A lone tryptophan stood out among the largely hydrophobic residues of the binding site on the target, a short-chain dehydrogenase from Ditrysia. All structures and binding outcomes described here were predicted by computation, and none was measured.

Target sequence: MFSSVKCESKARMDGKTVIITGGSAGVGFEAAKDLADKGARVIIASRNETKLRKAREEIIKATGNTNVAYKQLDLSSLKSVRNFANQINTEGRVDVLINNAGAIALPDAVTTDSLNLTMQINFYGAFLLTFLLLPRLKASSPSRIINGSAAAMYLGEIDFDHWNDVGRYSIVTSLANSKLAMVLFNAELSRRLEGSGVTANTYDPFVVKDTDILTNLPGFIKEISRFFVNIIGQEKEDAGRQISYLASAPEMVNISNQHYKFCEKFLRHWSVSDTGLTRRVWEESKRLVKISAEEDWES

Starting 70-residue minibinder: MSREYLEALLEIAKQNSDYGIYLFIKLVEEADEEEIDEIMEKFRDVMPDVLDEEEMERLRRIARRYVRRR

The two are predicted to dock like this:
């Protein structure tokens, strides 16, 4: 059932530049390694510089591709996102942006940017990063944006008066809201990118063994999660190849506004067709991350 | 959560076992001890080929322990 035979691509990525958030561990690391093996220049991005250096060394050793770089990125800080985007301006092209970073059971708190921490790490940070990199992605077209979601999104809702509240949402609902926001963002992004040669799709990595995702879970939720990971979890290498397929496969070049699971189109959340909602997610997110006039390529 | 909305979510879970995990957690977090058996029966119907009877019983024990402790 979960074989990735159709999920594998033999296409080379020579001359292509790929950015992967959450690329120093888990599924993101495995995707980075697979893309480097295909010849891409791979830039892995995450908060922990020690893990980034180790991950880079491991990818180079495993693939023989020395064109692997890392850059520090803390999605809980919009300043860090802006600094990262400025560093990317020195790259000649960006062919693929993979917004893979995500977390569950983060503290129920606001960031220094006055945004809900879970929403910021799982959504607002990726929104800002993507927004700032869109001119480069367009200049590199055909290019691809690949946005991580999760099956929890079907339990989510977007309440613009409350989506940054603390003390309001359970751990599961908080994750669900953030991953729904990613899917709604992807739908609006895809619509705004029509004709540009830049595509945007979401994916669900399913349940994956041996990742850090369970680390912060409290007792009951961790016990349930561990129980299911042991029974139905896929190998992180397989999940990584699924992301690499979306990034590299030639058949993906003109596909946009779709949701993927095991490299197949999968049920999108029903609200992605509500263009009023998706437009408002975009507009409210621009306001909340404080896009300046200088940054706003839409004006 | 209305019963009609729950039935729609359960239908999604039949085709999507990782979604079923999140739904299970959410249902148990909101449940009384008396509701656990009903949740387990709905979950059995949703994921019949994923969990055997021993695993279902282990899952039931985890859920009951949580509800009793909170």
């Amino acid at each position: 059932m979960f074989s990735s035979v159709k999920c594998e691509s033999k296409a080379r990525m020579d001359g292509k530049t790929v950015i992967i958030t959450g690329g120093s561990a888990g599924v993101g690391f495995e995707a980075a390694k697979d893309l480097a093996d295909k010849g891409a220049r791979v830039i892995i991005a995450s908060r922990n510089e020690t893990k980034l250096r180790k991950a880079r060394e491991e990818i180079i050793k495993a693939t023989g591709n020395t064109n692997v770089a890392y850059k520090q990125l803390d999605l809980s800080s919009l300043k860090s996102v802006r600094n990262f985007a400025n560093q990317i301006n020195t790259e000649g092209r960006v062919d693929v942006l993979i917004n893979n970073a995500g977390a569950i059971a983060l503290p129920d708190a606001v960031t220094t940017d006055s945004l809900n921490l879970t929403m910021q790490i799982n959504f607002y940070g990726a929104f800002l990063l993507t927004f700032l990199l869109l001119p480069r992605l367009k200049a590199s077209s055909p290019s691809r944006i690949i946005n991580g979601s999760a099956a929890a999104m079907y339990l989510g809702e977007i309440d613009f008066d409350h989506w940054n509240d603390v003390g309001r949402y359970s751990i599961v609902t908080s994750l669900a809201n953030s991953k729904l926001a990613m899917v709604l963002f992807n739908a609006e992004l895809s619509r705004r990118l029509e004709g540009s040669g830049v595509t945007a799709n979401t994916y669900d990595p399913f349940v994956v063994k041996d990742t850090d995702i369970l680390t912060n879970l409290p007792g009951f939720i961790k016990e349930i999660s561990r129980f299911f990971v042991n029974i139905i979890g896929q190998e992180k290498e397989d999940a990584g190849r699924q992301i690499s397929y979306l990034a590299s496969a030639p058949e993906m070049v003109n596909i946009s506004n779709q949701h993927y699971k095991f490299c197949e189109k999968f049920l999108r959340h029903w609200s992605v067709s509500d263009t009023g909602l998706t437009r408002r997610v975009w507009e409210e997110s621009k306001r909340l991350v404080k896009i300046s006039a200088e940054e706003d390529w839409e004006s | 959560m209305s019963r009609e909305y729950l039935e729609a979510l359960l239908e999604i879970a039949k085709q999507n076992s990782d979604y079923g995990i999140y739904l299970f957690i959410k249902l148990v977090e909101e449940a009384d001890e008396e509701e656990i058996d009903e949740i387990m029966e709905k979950f059995r119907d949703v994921m019949p080929d994923v969990l055997d009877e021993e695993e279902m019983e282990r899952l039931r024990r985890i859920a009951r322990r949580y509800v009793r402790r909170r």

Each candidate introduced mutations into the incumbent, the best binder up to that point.

## Candidate 1

Ala8Arg, Asn16Asp and Ser17Pro came together. Binder Ala8 had no steady contact, Asn16 hydrogen-bonded to target Lys261 and touched Phe266, and Ser17 grazed target Phe206 and Ile232. Introducing them greatly improved predicted binding, and all were kept. Arg8 reached target Trp270, Pro17 met target Phe2, and Asp16 formed a salt bridge with target Lys261 despite nearby Asp204. Both charge pairing and added packing may have contributed.

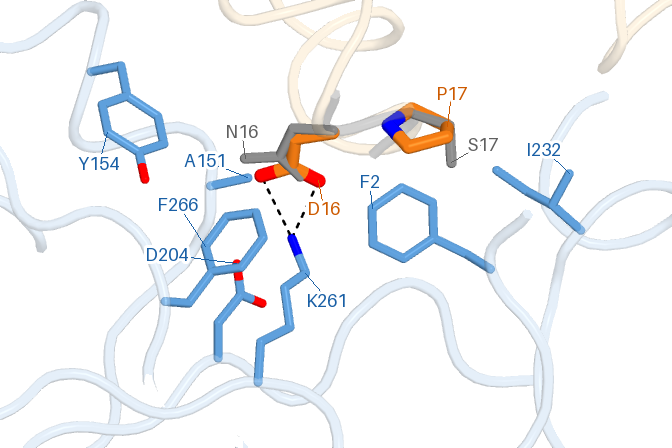
Asn16Asp and Ser17Pro near target Phe2, Asp204, Lys261 and Phe266, with old side chains gray, new ones orange and target residues blue. The close-ups each come from a single predicted structure, whose polar contacts are dashed; the text goes by what most predictions agree on, which may be fewer bonds.

## Candidate 2

Glu55Val replaced a helix 4 residue lying against target Phe227 and Ile231. It left predicted binding essentially unchanged and was not adopted. Val55 retained only Phe227, while binder Val50 picked up Ile231, possibly compensating.

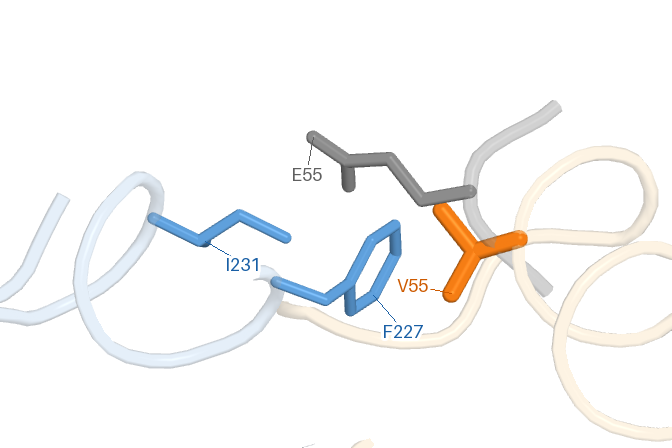
Glu55Val beside target Phe227 and Ile231.

## Candidate 3

Ile21Met altered a helix 2 residue that touched target Phe228. The model indicated a stronger interface, and this became the incumbent. Met21 kept Phe228 and added target Ser225, suggesting that a longer, flexible side chain fitted better against this target helix.

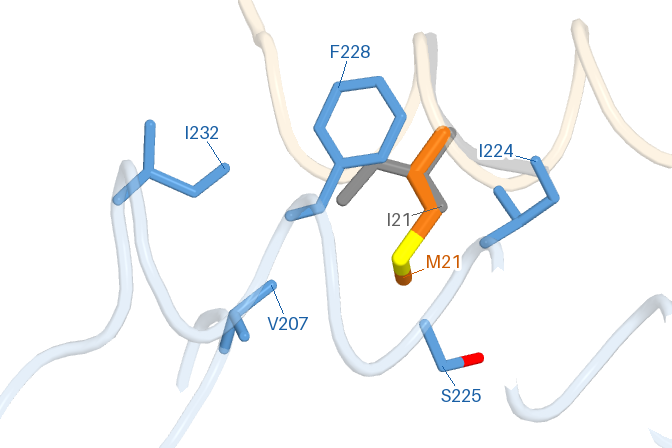
Ile21Met near target Ser225 and Phe228.

## Candidate 4

Arg8Asn, Met47Glu and Leu51Ile changed residues touching target Trp270, Phe228 and Phe227, respectively. The result was a decline in predicted binding, and the incumbent stayed. Ile51 contacted both phenylalanines, but Asn8 and Glu47 had no steady partner. Lost packing against aromatic rings was a plausible cause, though no mutation was isolated.

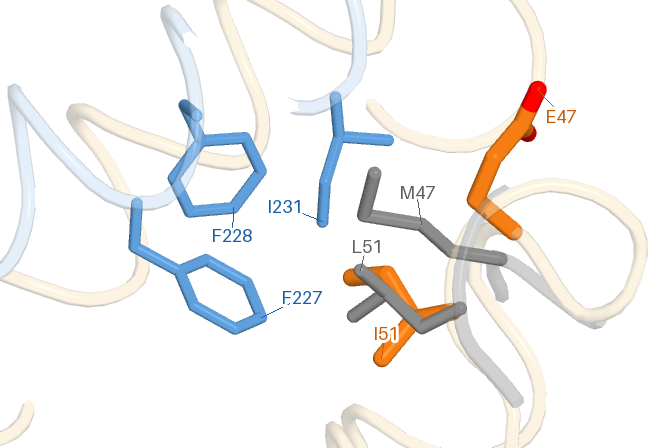
Leu51Ile and Met47Glu near target Phe227, Phe228 and Ile231.

## Candidate 5

Asp49Asn neutralized a loop residue that only brushed target Met1. It left expected binding about the same and was not kept. Asn49 made no lasting contact, consistent with a peripheral position.

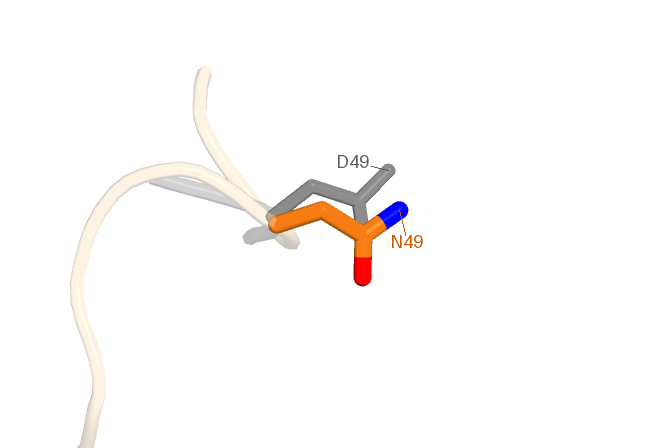
Asp49Asn, with no target residue close enough to draw.

## Candidate 6

Arg8His accompanied Tyr22Gln. Binder Arg8 lay against target Trp270, and Tyr22 against target Ala151, Ala152, Val172 and Leu175. The modelled interface weakened, and the pair was dropped. His8 still touched Trp270, but Gln22 retained only Ala152, and binder Asp18 lost its salt bridge to target Lys261. A smaller, polar side chain probably filled the hydrophobic pocket poorly, although His8 may have contributed.

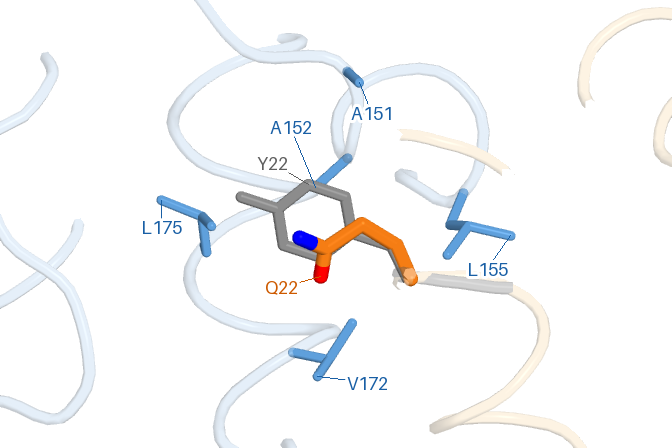
Tyr22Gln among target Ala151, Ala152, Val172 and Leu175.

## Candidate 7

Tyr22Leu changed the residue in that same pocket, this time alone. It weakened predicted binding and was discarded. Leu22 touched target Ala151 and Ala152 but missed Val172 and Leu175. Hydrophobicity was apparently insufficient without the reach of the tyrosine ring.

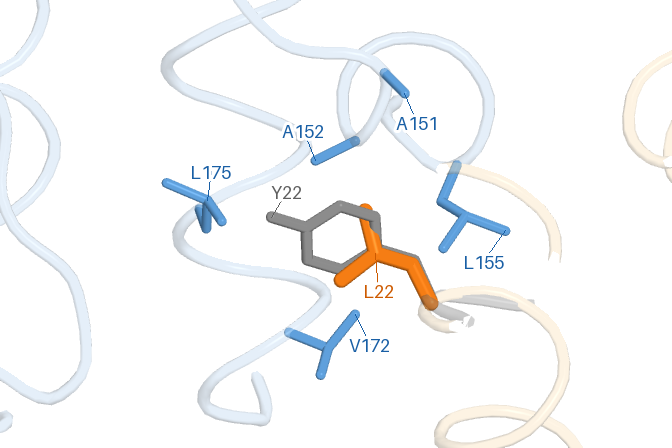
Tyr22Leu among target Ala151, Ala152, Val172 and Leu175.

## Candidate 8

Tyr19Trp, Glu29Lys and Leu59Ala were combined. Binder Tyr19 contacted target Ala151, Tyr154 and Leu155; Glu29 touched target Phe220; and Leu59 spanned target Phe227 and Phe228. The model gave a far weaker interface, so the incumbent stood. Trp19 and Lys29 kept those partners, whereas Ala59 lost Phe228 and binder Tyr22 lost target Val172. A cavity at position 59 or crowding by tryptophan could have been responsible, as could the charge reversal.

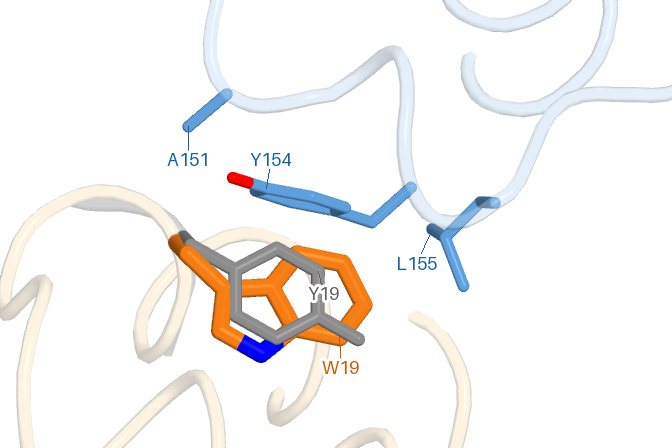
Tyr19Trp beside target Ala151, Tyr154 and Leu155.

## Candidate 9

Tyr5Arg and Tyr19Leu replaced a helix 1 tyrosine resting on target Trp270 and a helix 2 tyrosine against target Ala151, Tyr154 and Leu155. Introducing the pair improved predicted binding, and both were carried forward. Arg5 hydrogen-bonded to the backbone of target Tyr154, Leu155 and Gly156 and formed a salt bridge with Glu157, while Leu19 preserved its predecessor's contacts. Arginine suits the exposed carbonyls at a helix end, which may explain the gain, but Leu19 could also have helped.

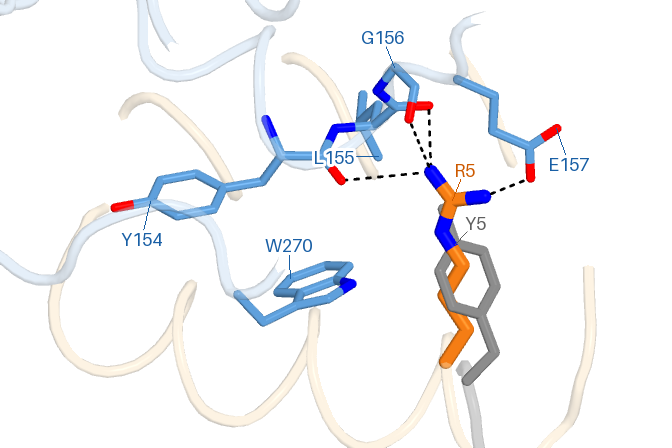
Tyr5Arg near target Tyr154, Leu155, Gly156, Glu157 and Trp270.

## Candidate 10

Leu19Phe, Leu51Tyr and Leu59Phe made three leucines aromatic. Binder Leu19 touched target Ala151, Tyr154 and Leu155; Leu51 met target Phe227; and Leu59 met target Phe227 and Phe228. The mutations weakened expected binding and were dropped. Phe19 and Phe59 kept the same partners, Tyr51 shifted to target Phe228 and Ile231, and binder Arg5 lost its hydrogen bond to target Gly156. The extra bulk may have disturbed the fit.

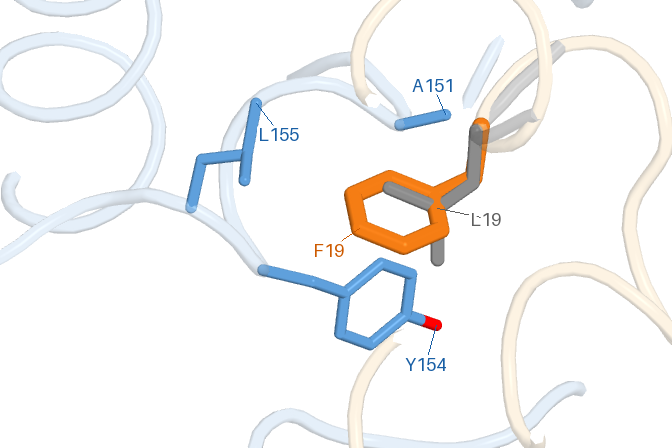
Leu19Phe beside target Ala151, Tyr154 and Leu155.

## Candidate 11

Phe24Gln and Ile25Val altered neighbors in helix 2. Both touched target Ile224, and Ile25 also reached target Val172 and Ile221. In the model the interface weakened, and neither was kept. Those contacts persisted, and Val25 gained target Phe220 as binder Glu29 lost it. The contacts alone did not explain the decline; reduced hydrophobic bulk was one possibility.

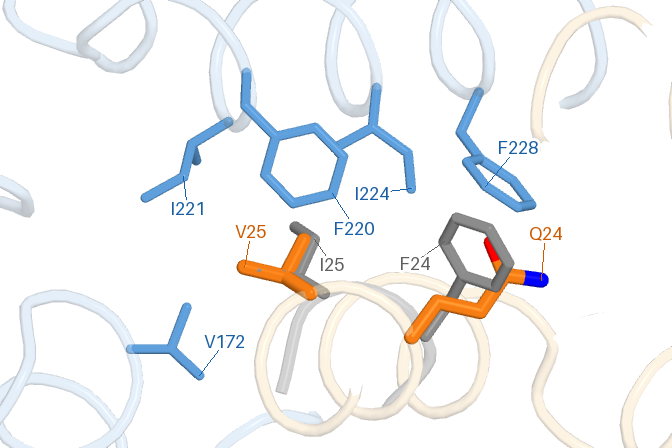
Ile25Val and Phe24Gln near target Val172, Phe220, Ile221 and Ile224.

## Candidate 12

Glu55His revisited the position against target Phe227 and Ile231. It produced no appreciable shift in predicted binding, and the incumbent remained. His55 kept both contacts. Together with the valine result, this suggested a tolerant position.

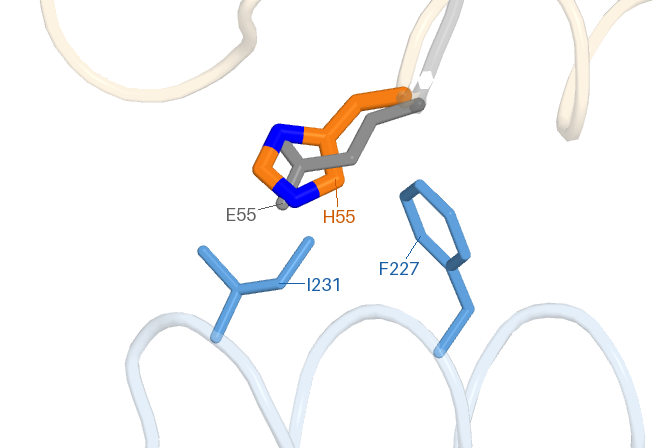
Glu55His beside target Phe227 and Ile231.

## Candidate 13

Asp16Pro replaced the loop residue that paired with target Lys261, touched Phe266 and lay near Asp204. It weakened computed binding and was discarded. Pro16 contacted target Phe2, Phe206, Lys261 and Phe266, but the salt bridge disappeared and binder Asp18 lost target Val207. Broader packing apparently could not replace the charge pair, and proline may also have strained the loop.

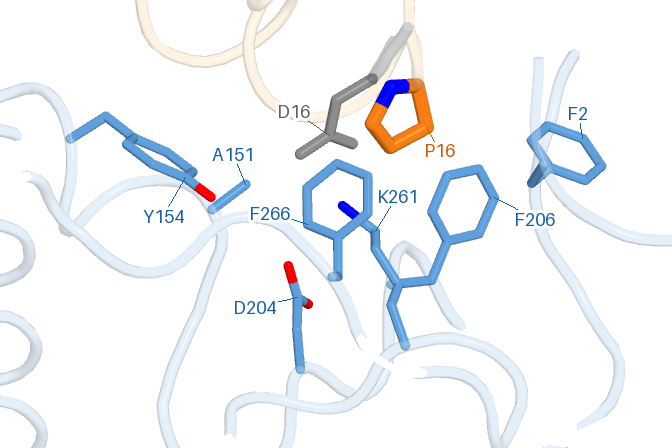
Asp16Pro near target Phe2, Phe206, Lys261 and Phe266.

## Candidate 14

Ile12Phe, Glu29Phe and Leu51Ile came together. Binder Ile12 contacted target Tyr154, Leu267 and Trp270; Glu29 touched target Phe220; and Leu51 touched target Phe227. The model predicted a weaker interface, and none was adopted. Phe12 exchanged Trp270 for target Phe266, Phe29 added target Val172 and Ile221, and Ile51 added target Phe228. Binder Met21 moved from target Ser225 to Val207. The new rings may have displaced useful packing, but the cause was unresolved.

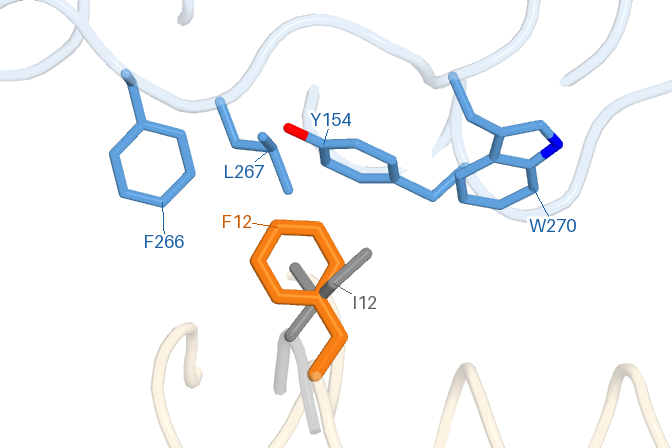
Ile12Phe near target Tyr154, Phe266, Leu267 and Trp270.

## Final design

Candidate 9 was the best overall, with predicted binding far better than at the start and a confidently modelled interface. It carried Tyr5Arg, Ala8Arg, Asn16Asp, Ser17Pro, Tyr19Leu and Ile21Met.

Final sequence: MSRERLERLLEIAKQDPDLGMYLFIKLVEEADEEEIDEIMEKFRDVMPDVLDEEEMERLRRIARRYVRRR

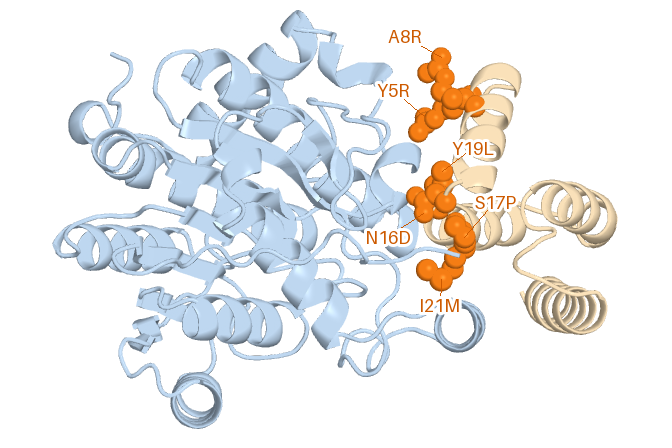
The final complex, with the target pale blue, the binder pale orange and side chains that differ from the start as orange spheres.

The predictions favored a hydrophobic face on binder helix 2: tyrosine at 22 reaching target Val172 and Leu175, and methionine at 21 against target Ser225 and Phe228. They also preferred aspartate to proline at 16, opposite target Lys261. Single mutations supported these choices.

Evidence from combined mutations was less direct. It favored arginine at 5 for the target backbone and Glu157, arginine at 8 and isoleucine at 12 against target Trp270, proline at 17, and leucine at 19. It also supported keeping binder Phe24, Ile25, Met47, Leu51 and Leu59 along the target helix bearing Ile224, Phe227 and Phe228.

Binder positions 49 and 55 tolerated the substitutions tried. The predictions disfavored shortening residue 22, and combinations that shrank hydrophobic contact residues, made them polar or introduced larger rings, even when new contacts appeared.